Client: A phenylalanine sits in a loop beside an aspartate and the start of a helix, and that patch is the site I'm asking about. The target is an anti-sigma factor antagonist from Actinoplanes, and the binder is a nanobody, numbered sequentially along its chain.

Target: MIAAILGQMSSNTVVDLEPVSADGLLVATLEGDLDLDSADEVRDTLAAAAKGTGCRYLHVDVSRLGFIDSYALGALVSARNSAAAVGVTLTLIDPSGPVRKAIQVTGLAHVFGLPANE

Starting design: EVQLVESGGGVVQPGRSLRLSCAASGFTFSDYAMHWVRQAPGKGLEWIGYIRPEGRTRYNPSLKSLVTISRDDSTNTLYLQMNSLRAEDTAIYYCAKDKLPYLPSYSLGDLDYWGKGTLVTVSS

Predicted structure:
């Protein structure tokens, strides 16, 4: 947990992975800005976690993510698809205002297990 | 109809600063990320950067130290401040609108409306 923040020194997105629970839940917490500069690394980290940790559910907490661009949103879709390919359900949890609006305008709420907002 | 009109271009000496403006109309300016793009003579389009509705900016790394993008939502105006201008900064400067509200593009093909541009010539 602690070293993950310092270990992300080349990225404007901090990724923190919790241990997989007995129920097969892995929580990944994203903090900062998710954009072209960090999206590939985050995508690959999430995909690797889905494939390598034995989880059944990957909850990606985006409540502390303050920004997303169109490239990064595509990277999250790619991570979700990679997880699904190995039987892992990836969902986004508690998107912030800007991230929630981005998901709404693209129509991607269903892809991430979010309720379709009006 | 969406309209974007750039102004503030002209001839300027090397080492000087220049501020360009882009007057926007025909859409809810405050909901969209806005971009600056330039094209030097005989060259392709070069993305300069963008500014989101909440004021957050992102810049082309090669230009980051030379430019500042700002916006005034009360006057629907986008600005580009350029400092320490060099001959290679001679170009037509365009403002452009993102296609979708609240989701900045990383690709120029996703910018749906462009101004006609304003020419900046940096010459001794």
């Amino acid at each position: 947990m602690i070293a993950a923040i310092l270990g992300q020194m080349s990225s404007n997105t901090v990724v923190d992975l919790e241990p997989v629970s007995a129920d097969g839940l892995l929580v990944a917490t994203l903090e900062g800005d998710l954009d072209l500069d960090s999206a590939d690394e985050v995508r690959d980290t999430l995909a690797a976690a889905a494939k390598g940790t034995g989880c059944r559910y990957l909850h990606v907490d985006v409540s502390r993510l303050g920004f997303i661009d169109s490239y990064a949103l595509g990277a999250l879709v790619s991570a979700r698809n990679s997880a699904a390919a190995v039987g892992v359900t990836l969902t986004l949890i508690d998107p912030s205002g800007p991230v929630r609006k981005a998901i709404q305008v693209t129509g991607l709420a269903h892809v991430f297990g979010l309720p379709a907002n009006e | 109809e969406v309209q974007l009109v750039e102004s503030g271009g002209g001839v300027v000496q090397p080492g000087r600063s220049l501020r360009l403006s882009c007057a926007a109309s025909g859409f809810t300016f405050s909901d969209y990320a806005m971009h600056w793009v330039r094209q030097a003579p005989g060259k392709g389009l070069e993305w300069i950067g963008y500014i989101r509705p909440e004021g957050r900016t992102r810049y082309n790394p090669s230009l980051k130290s030379l430019v500042t993008i700002s916006r005034d939502d009360s006057t629907n105006t986008l600005y580009l401040q350029m400092n320490s201008l060099r001959a290679e900064d001679t170009a037509i400067y365009y403002c452009a609108k993102d296609k979708l509200p609240y989701l900045p593009s990383y690709s120029l093909g996703d910018l749906d409306y462009w101004g006609k541009g304003t020419l900046v010539t940096v010459s001794s």

Consultant: Every structure and binding effect here comes from computer-modelled interfaces, with nothing measured. The starting design has no reliable predicted position on the target.

Client: The first trial is Y106→P + L111→F, in the binder's CDR3 loop. If built, would it beat the start at binding?

Consultant: Most likely, yes, by the prediction. Binder P106 rests against target L36, D69 and Y71, while binder F111 makes no consistent contact. Proline may stiffen the loop into a useful shape, but F111 could help indirectly, so neither gets sole credit. This becomes the current lead.

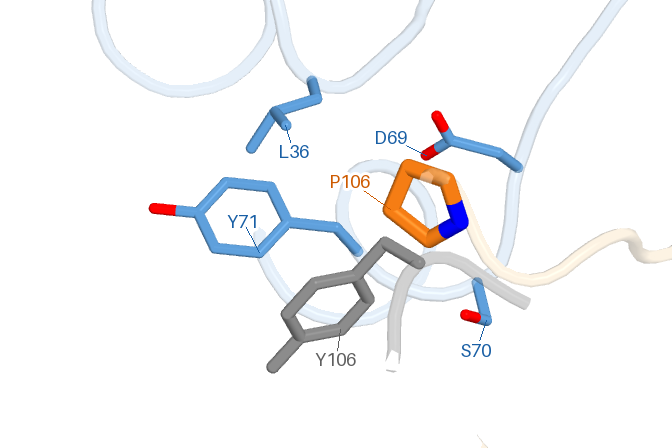
Y106→P beside target L36, D69, S70 and Y71, with the old side chain gray, the new one orange and target residues blue. Throughout, dashed lines are the polar contacts of just the one model drawn; the text goes by what most predictions agree on, which may be fewer bonds.

Client: Does L103→G, in CDR3, undermine what the current lead does well?

Consultant: Yes, predicted binding suffers badly. Binder L103 lies against target I68, D69, S70, L73 and A102, and with glycine the binder has no dependable placement. Losing the hydrophobic side chain and loosening the backbone could both contribute.

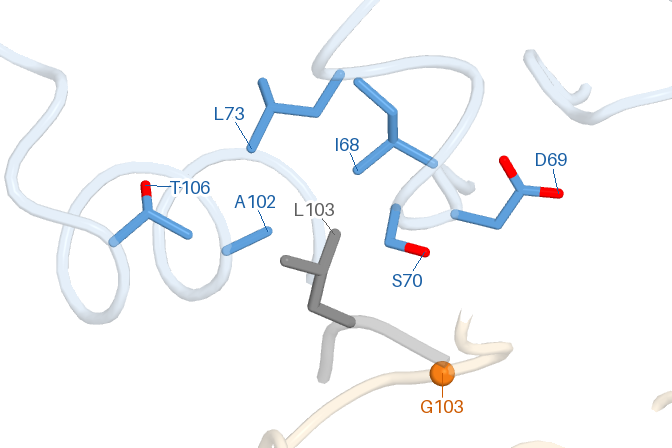
L103→G laid onto the earlier pose, with target I68, D69, S70, L73, A102 and T106.

Client: How would binding shift with S105→R + P106→L in CDR3?

Consultant: It is predicted to weaken greatly. Binder S105 only grazes target S70, while P106 meets target L36, D69 and Y71. The variant finds no convincing fit. Arginine's bulk or the loss of proline's rigidity might be responsible.

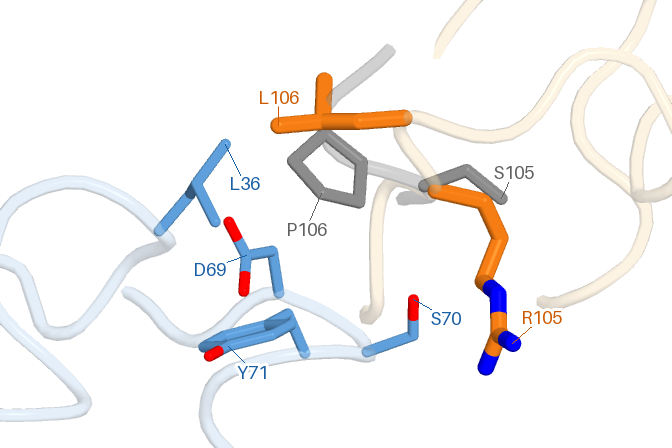
S105→R + P106→L laid onto the earlier pose, with target L36, D69, S70 and Y71.

Client: Would a variant with L100→Y, also in CDR3, beat the current lead?

Consultant: Probably not; it is predicted to fall far short. Binder L100 just brushes target T106, yet tyrosine leaves the binding position uncertain. So slight a contact explains little, though a large ring may not suit this part of the loop.

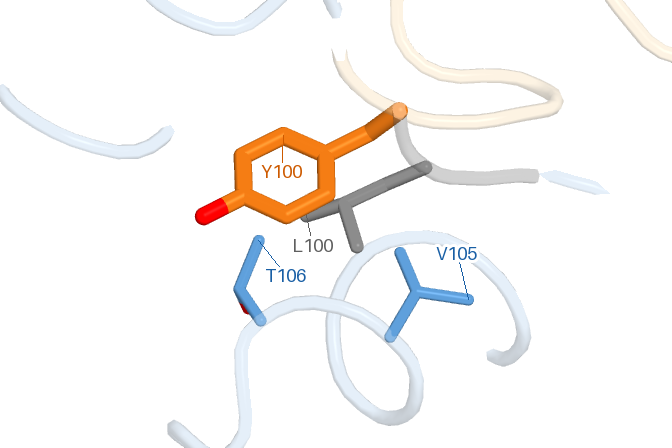
L100→Y beside target V105 and T106.

Client: Does S105→N alone undercut the current lead?

Consultant: No, the prediction says it builds on it. Where serine hardly reaches target S70, asparagine forms a hydrogen bond, and binder L100 gains contact with target V105. A slightly larger polar side chain may fit this spot better. N105 is carried forward.

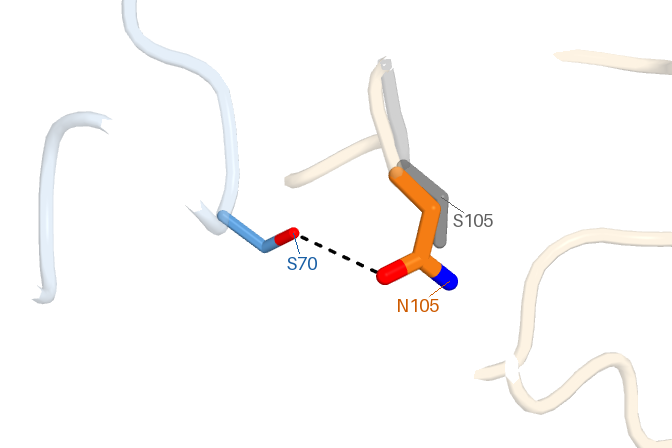
S105→N beside target S70.

Client: What happens to binding with R58→S in CDR2 + Y102→R in CDR3?

Consultant: It is expected to drop sharply. Binder R58 lies against target L36 and forms a salt bridge with D37, while binder Y102 leans on target P98 and K101. The variant has no reliable placement. It removes a charge pair and puts a positive charge near a lysine, and either could hurt.

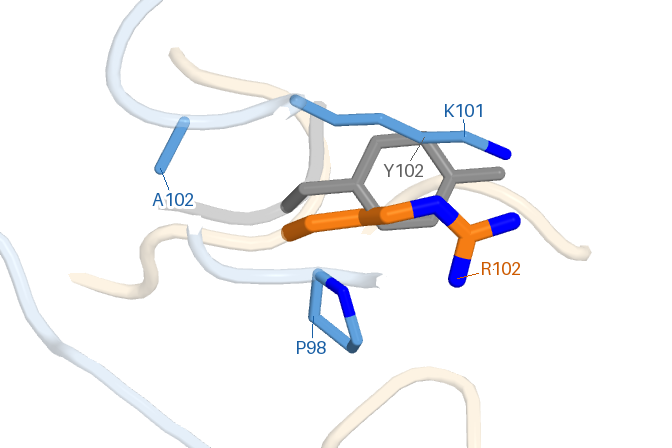
Y102→R laid onto the earlier pose, with target P98, K101 and A102.

Client: If Y50→W were built in CDR2, would it outdo the current lead?

Consultant: Probably not; its predicted binding is far poorer. Binder Y50 only skims target F67, the loop phenylalanine, and with tryptophan no clear binding position emerges. There may be too little room for the larger ring system.

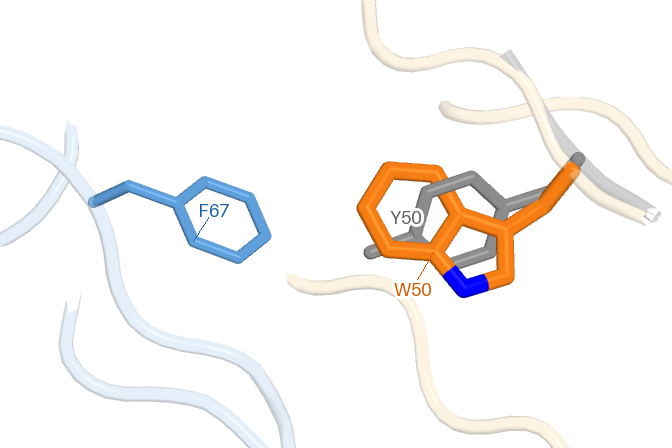
Y50→W laid onto the earlier pose, with target F67.

Client: Does N105→T undermine the current lead?

Consultant: No, it is predicted to keep pace. Threonine only grazes target S70, without asparagine's hydrogen bond. Binder Y102 also loses target P98, and binder P104 loses target D69. The contacts don't explain the tie, which suggests that hydrogen bond is dispensable. The current lead keeps N105.

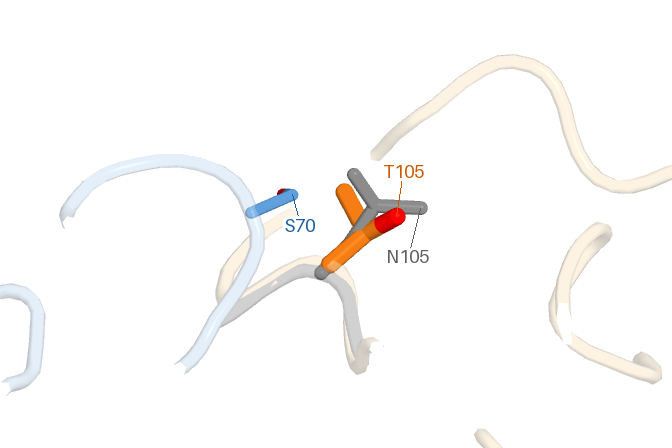
N105→T beside target S70.

Client: How would binding respond to Y102→L + P106→D?

Consultant: It would weaken greatly, according to the model, with no trustworthy fit. The binder gives up the ring lying on target P98 and K101, and the proline against target L36, D69 and Y71. Aspartate near target D69 may be repelled, but the two edits can't be separated.

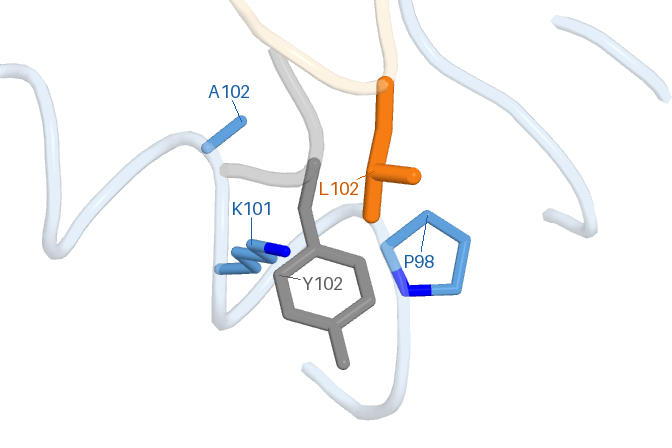
Y102→L beside target P98, K101 and A102.

Client: Would L103→R + N105→M bind better than the current lead?

Consultant: Probably not; it is predicted to trail far behind, with no settled position. Arginine brings a charge to where leucine meets target I68, L73 and A102, all nonpolar. Methionine replaces the amide bonded to target S70 with a longer, greasy chain. Either might be a mismatch.

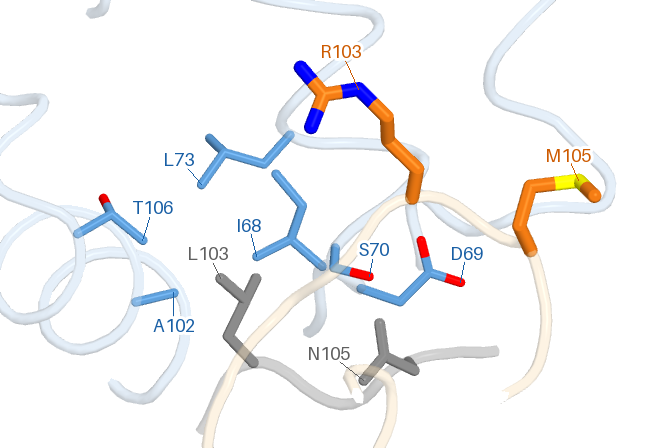
L103→R + N105→M laid onto the earlier pose, with target I68, D69, S70, L73, A102 and T106.

Client: Does R52→Y in CDR2 + P104→V in CDR3 erode the current lead's strengths?

Consultant: No, it adds to them in the prediction. Binder Y52 gives up arginine's salt bridge with target D33 but stays against F67. Binder V104, like the proline, touches target F67 and D69 and makes two backbone hydrogen bonds with S70. Binder R56 gains contact with F67, while binder Y102 loses target P98 and L103 loses target I68 and L73.

Better nonpolar packing around F67 may outweigh those losses, though neither edit is tested alone. Both are carried forward.

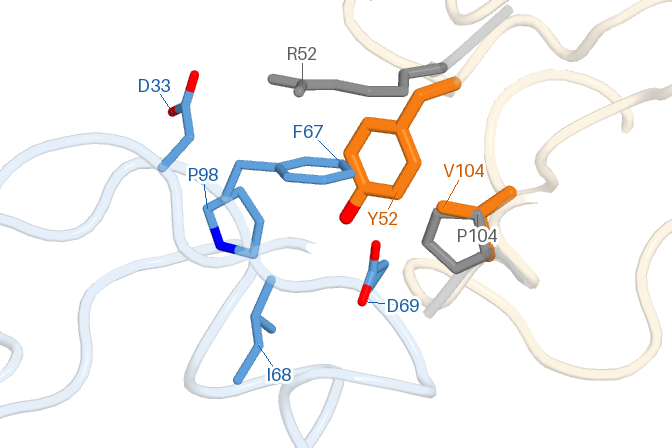
R52→Y + P104→V beside target D33, F67, I68, D69 and P98.

Client: How would binding shift with Y52→N + L103→F?

Consultant: It is predicted to fall steeply, and the placement becomes unreliable. Asparagine removes the ring against target F67, while phenylalanine may crowd the spot where leucine meets target D69 and S70. Their shares of the loss are unknown.

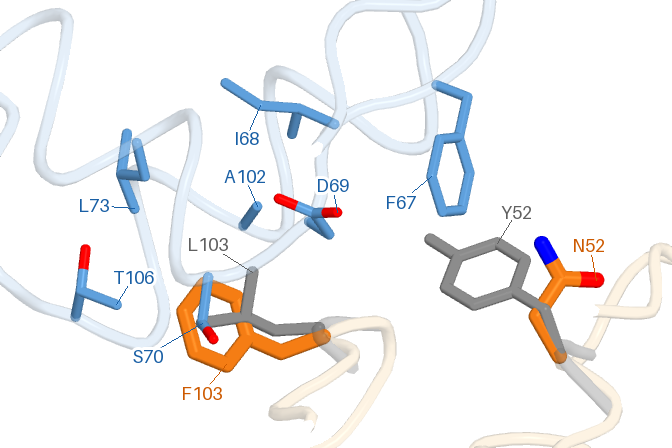
Y52→N + L103→F laid onto the earlier pose, with target F67, I68, D69, S70, L73, A102 and T106.

Client: Assuming R56→E in CDR2 + L103→I were built, would it beat the current lead?

Consultant: Probably not; modelled binding is much worse, with no convincing fit. Binder R56 touches target F67 and forms salt bridges with D33 and D35, which would plausibly repel glutamate. Isoleucine branches closer to the backbone than leucine and may also sit poorly against target D69 and S70.

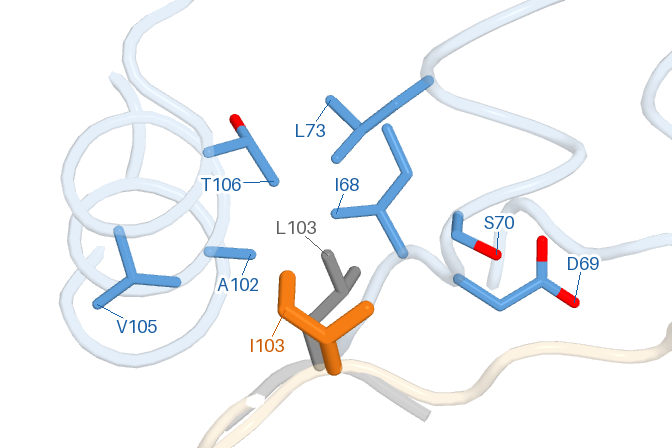
L103→I beside target I68, D69, S70, L73, A102, V105 and T106.

Client: Does Y50→F + R56→M undermine the current lead?

Consultant: Yes, severely in the prediction, and the binder shifts position. Binder F50 now rests on target M9 and F67, while M56 keeps F67 but loses both salt bridges. Binder L103 trades target D69 for T106, R58 loses target L36, and binder P101 loses target V105. The new nonpolar contacts apparently don't make up for what is lost.

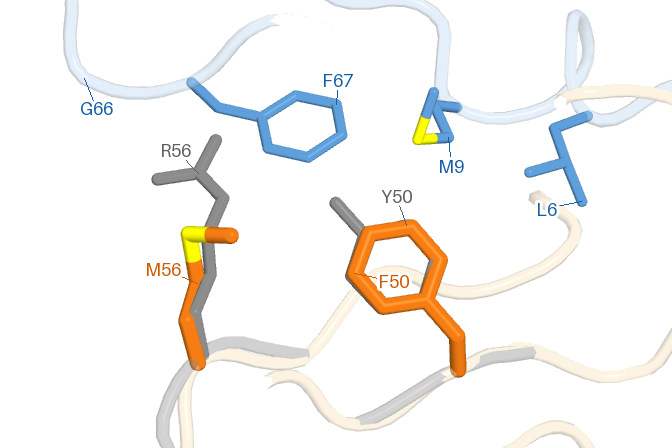
Y50→F + R56→M, with the old binder laid onto the new pose, beside target L6, M9, G66 and F67.

Client: What would R58→I alone do to binding?

Consultant: It is expected to weaken it greatly, leaving no dependable placement. Isoleucine is nonpolar like target L36, but lacks arginine's reach and cannot pair with target D37. This single edit suggests that length, charge or both matter here.

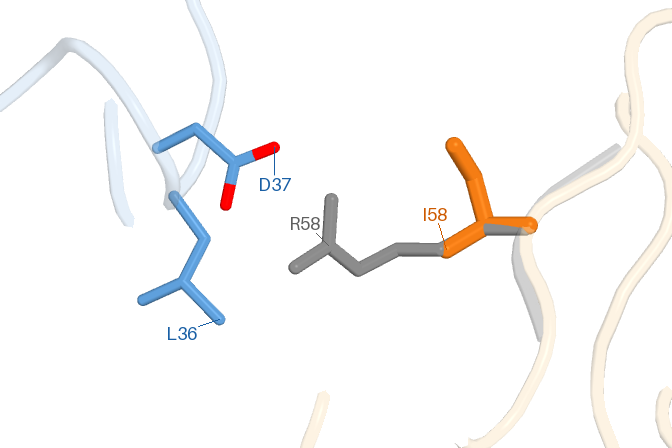
R58→I laid onto the earlier pose, with target L36 and D37.

Client: Would L100→S + N105→K outperform the current lead?

Consultant: Probably not; it is predicted to fall well short, with no clear binding position. Serine offers little to replace leucine's contact with target V105, and lysine may be too long for asparagine's place beside target S70. Either could account for the large loss.

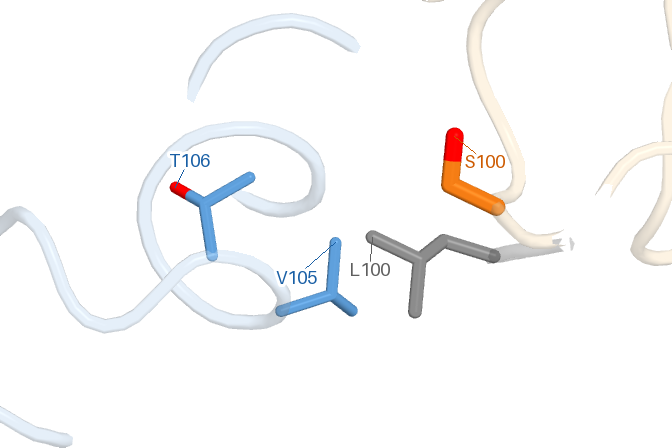
L100→S laid onto the earlier pose, with target V105 and T106.

Client: Does Y52→F undercut what the current lead does well?

Consultant: No, it is predicted to build on it. Both rings lie against target F67, so the contacts don't explain the gain. Perhaps tyrosine's hydroxyl is costly to bury there. F52 is kept.

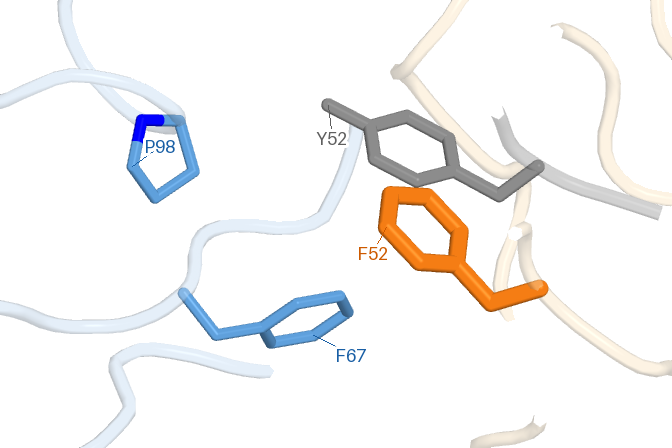
Y52→F beside target F67 and P98.

Client: How would binding shift with R58→K + Y102→T?

Consultant: It is predicted to weaken sharply, with no reliable fit. Lysine keeps the charge but may not reproduce arginine's contacts with target L36 and D37. Threonine also removes the ring against target K101, so lysine can't be singled out.

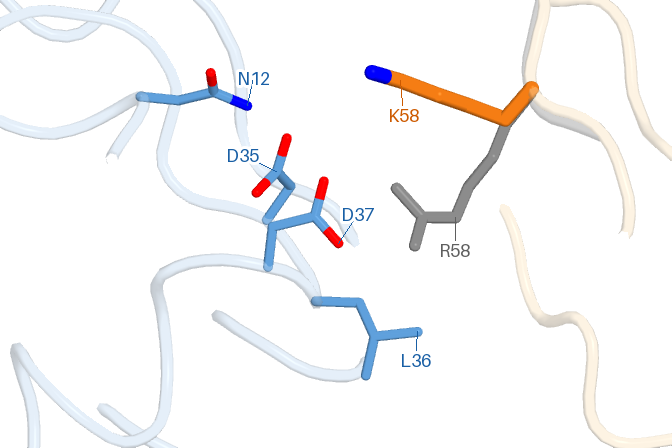
R58→K laid onto the earlier pose, with target N12, D35, L36 and D37.

Client: Which design comes out best overall?

Consultant: The one carrying R52→F + P104→V + S105→N + Y106→P + L111→F. Its predicted binding is far better than the start's, and its interface is modelled with confidence.

Final design: EVQLVESGGGVVQPGRSLRLSCAASGFTFSDYAMHWVRQAPGKGLEWIGYIFPEGRTRYNPSLKSLVTISRDDSTNTLYLQMNSLRAEDTAIYYCAKDKLPYLVNPSLGDFDYWGKGTLVTVSS

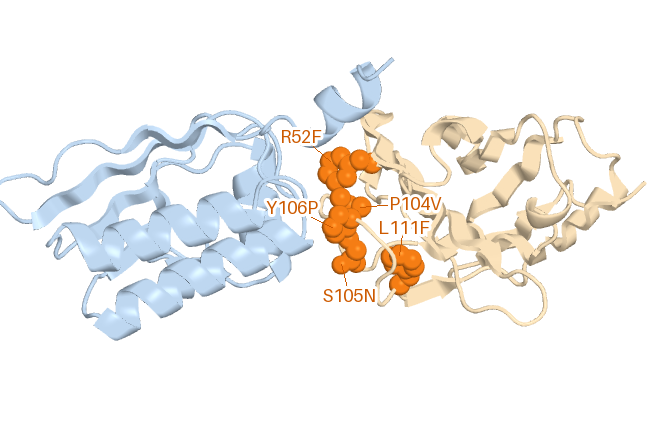
The whole final complex, with the target pale blue, the binder pale orange and side chains that differ from the start as orange spheres.

Client: So what does this target want from a binder?

Consultant: The predictions favor nonpolar contact around target F67, flanked by positive charges. In CDR2, that means an aromatic ring at binder position 52, preferably phenylalanine, and arginines at 56 and 58 to pair with target D33 and D37.

In CDR3, they favor binder L100 and P101 against target V105, binder Y102 against target K101, and leucine at 103 against target D69 and S70. Binder V104 touches target F67 while its backbone bonds to S70. Binder position 105 suits a modest polar side chain, asparagine or threonine, and binder P106 covers target L36, D69 and Y71.

They argue against bigger rings at binder positions 50 and 100, glycine at 103 and isoleucine at 58. Less certainly, since these edits come in pairs, they also discourage other replacements for L103, loss of the ring at binder position 102, long side chains at 105, and acidic residues facing the target's aspartates.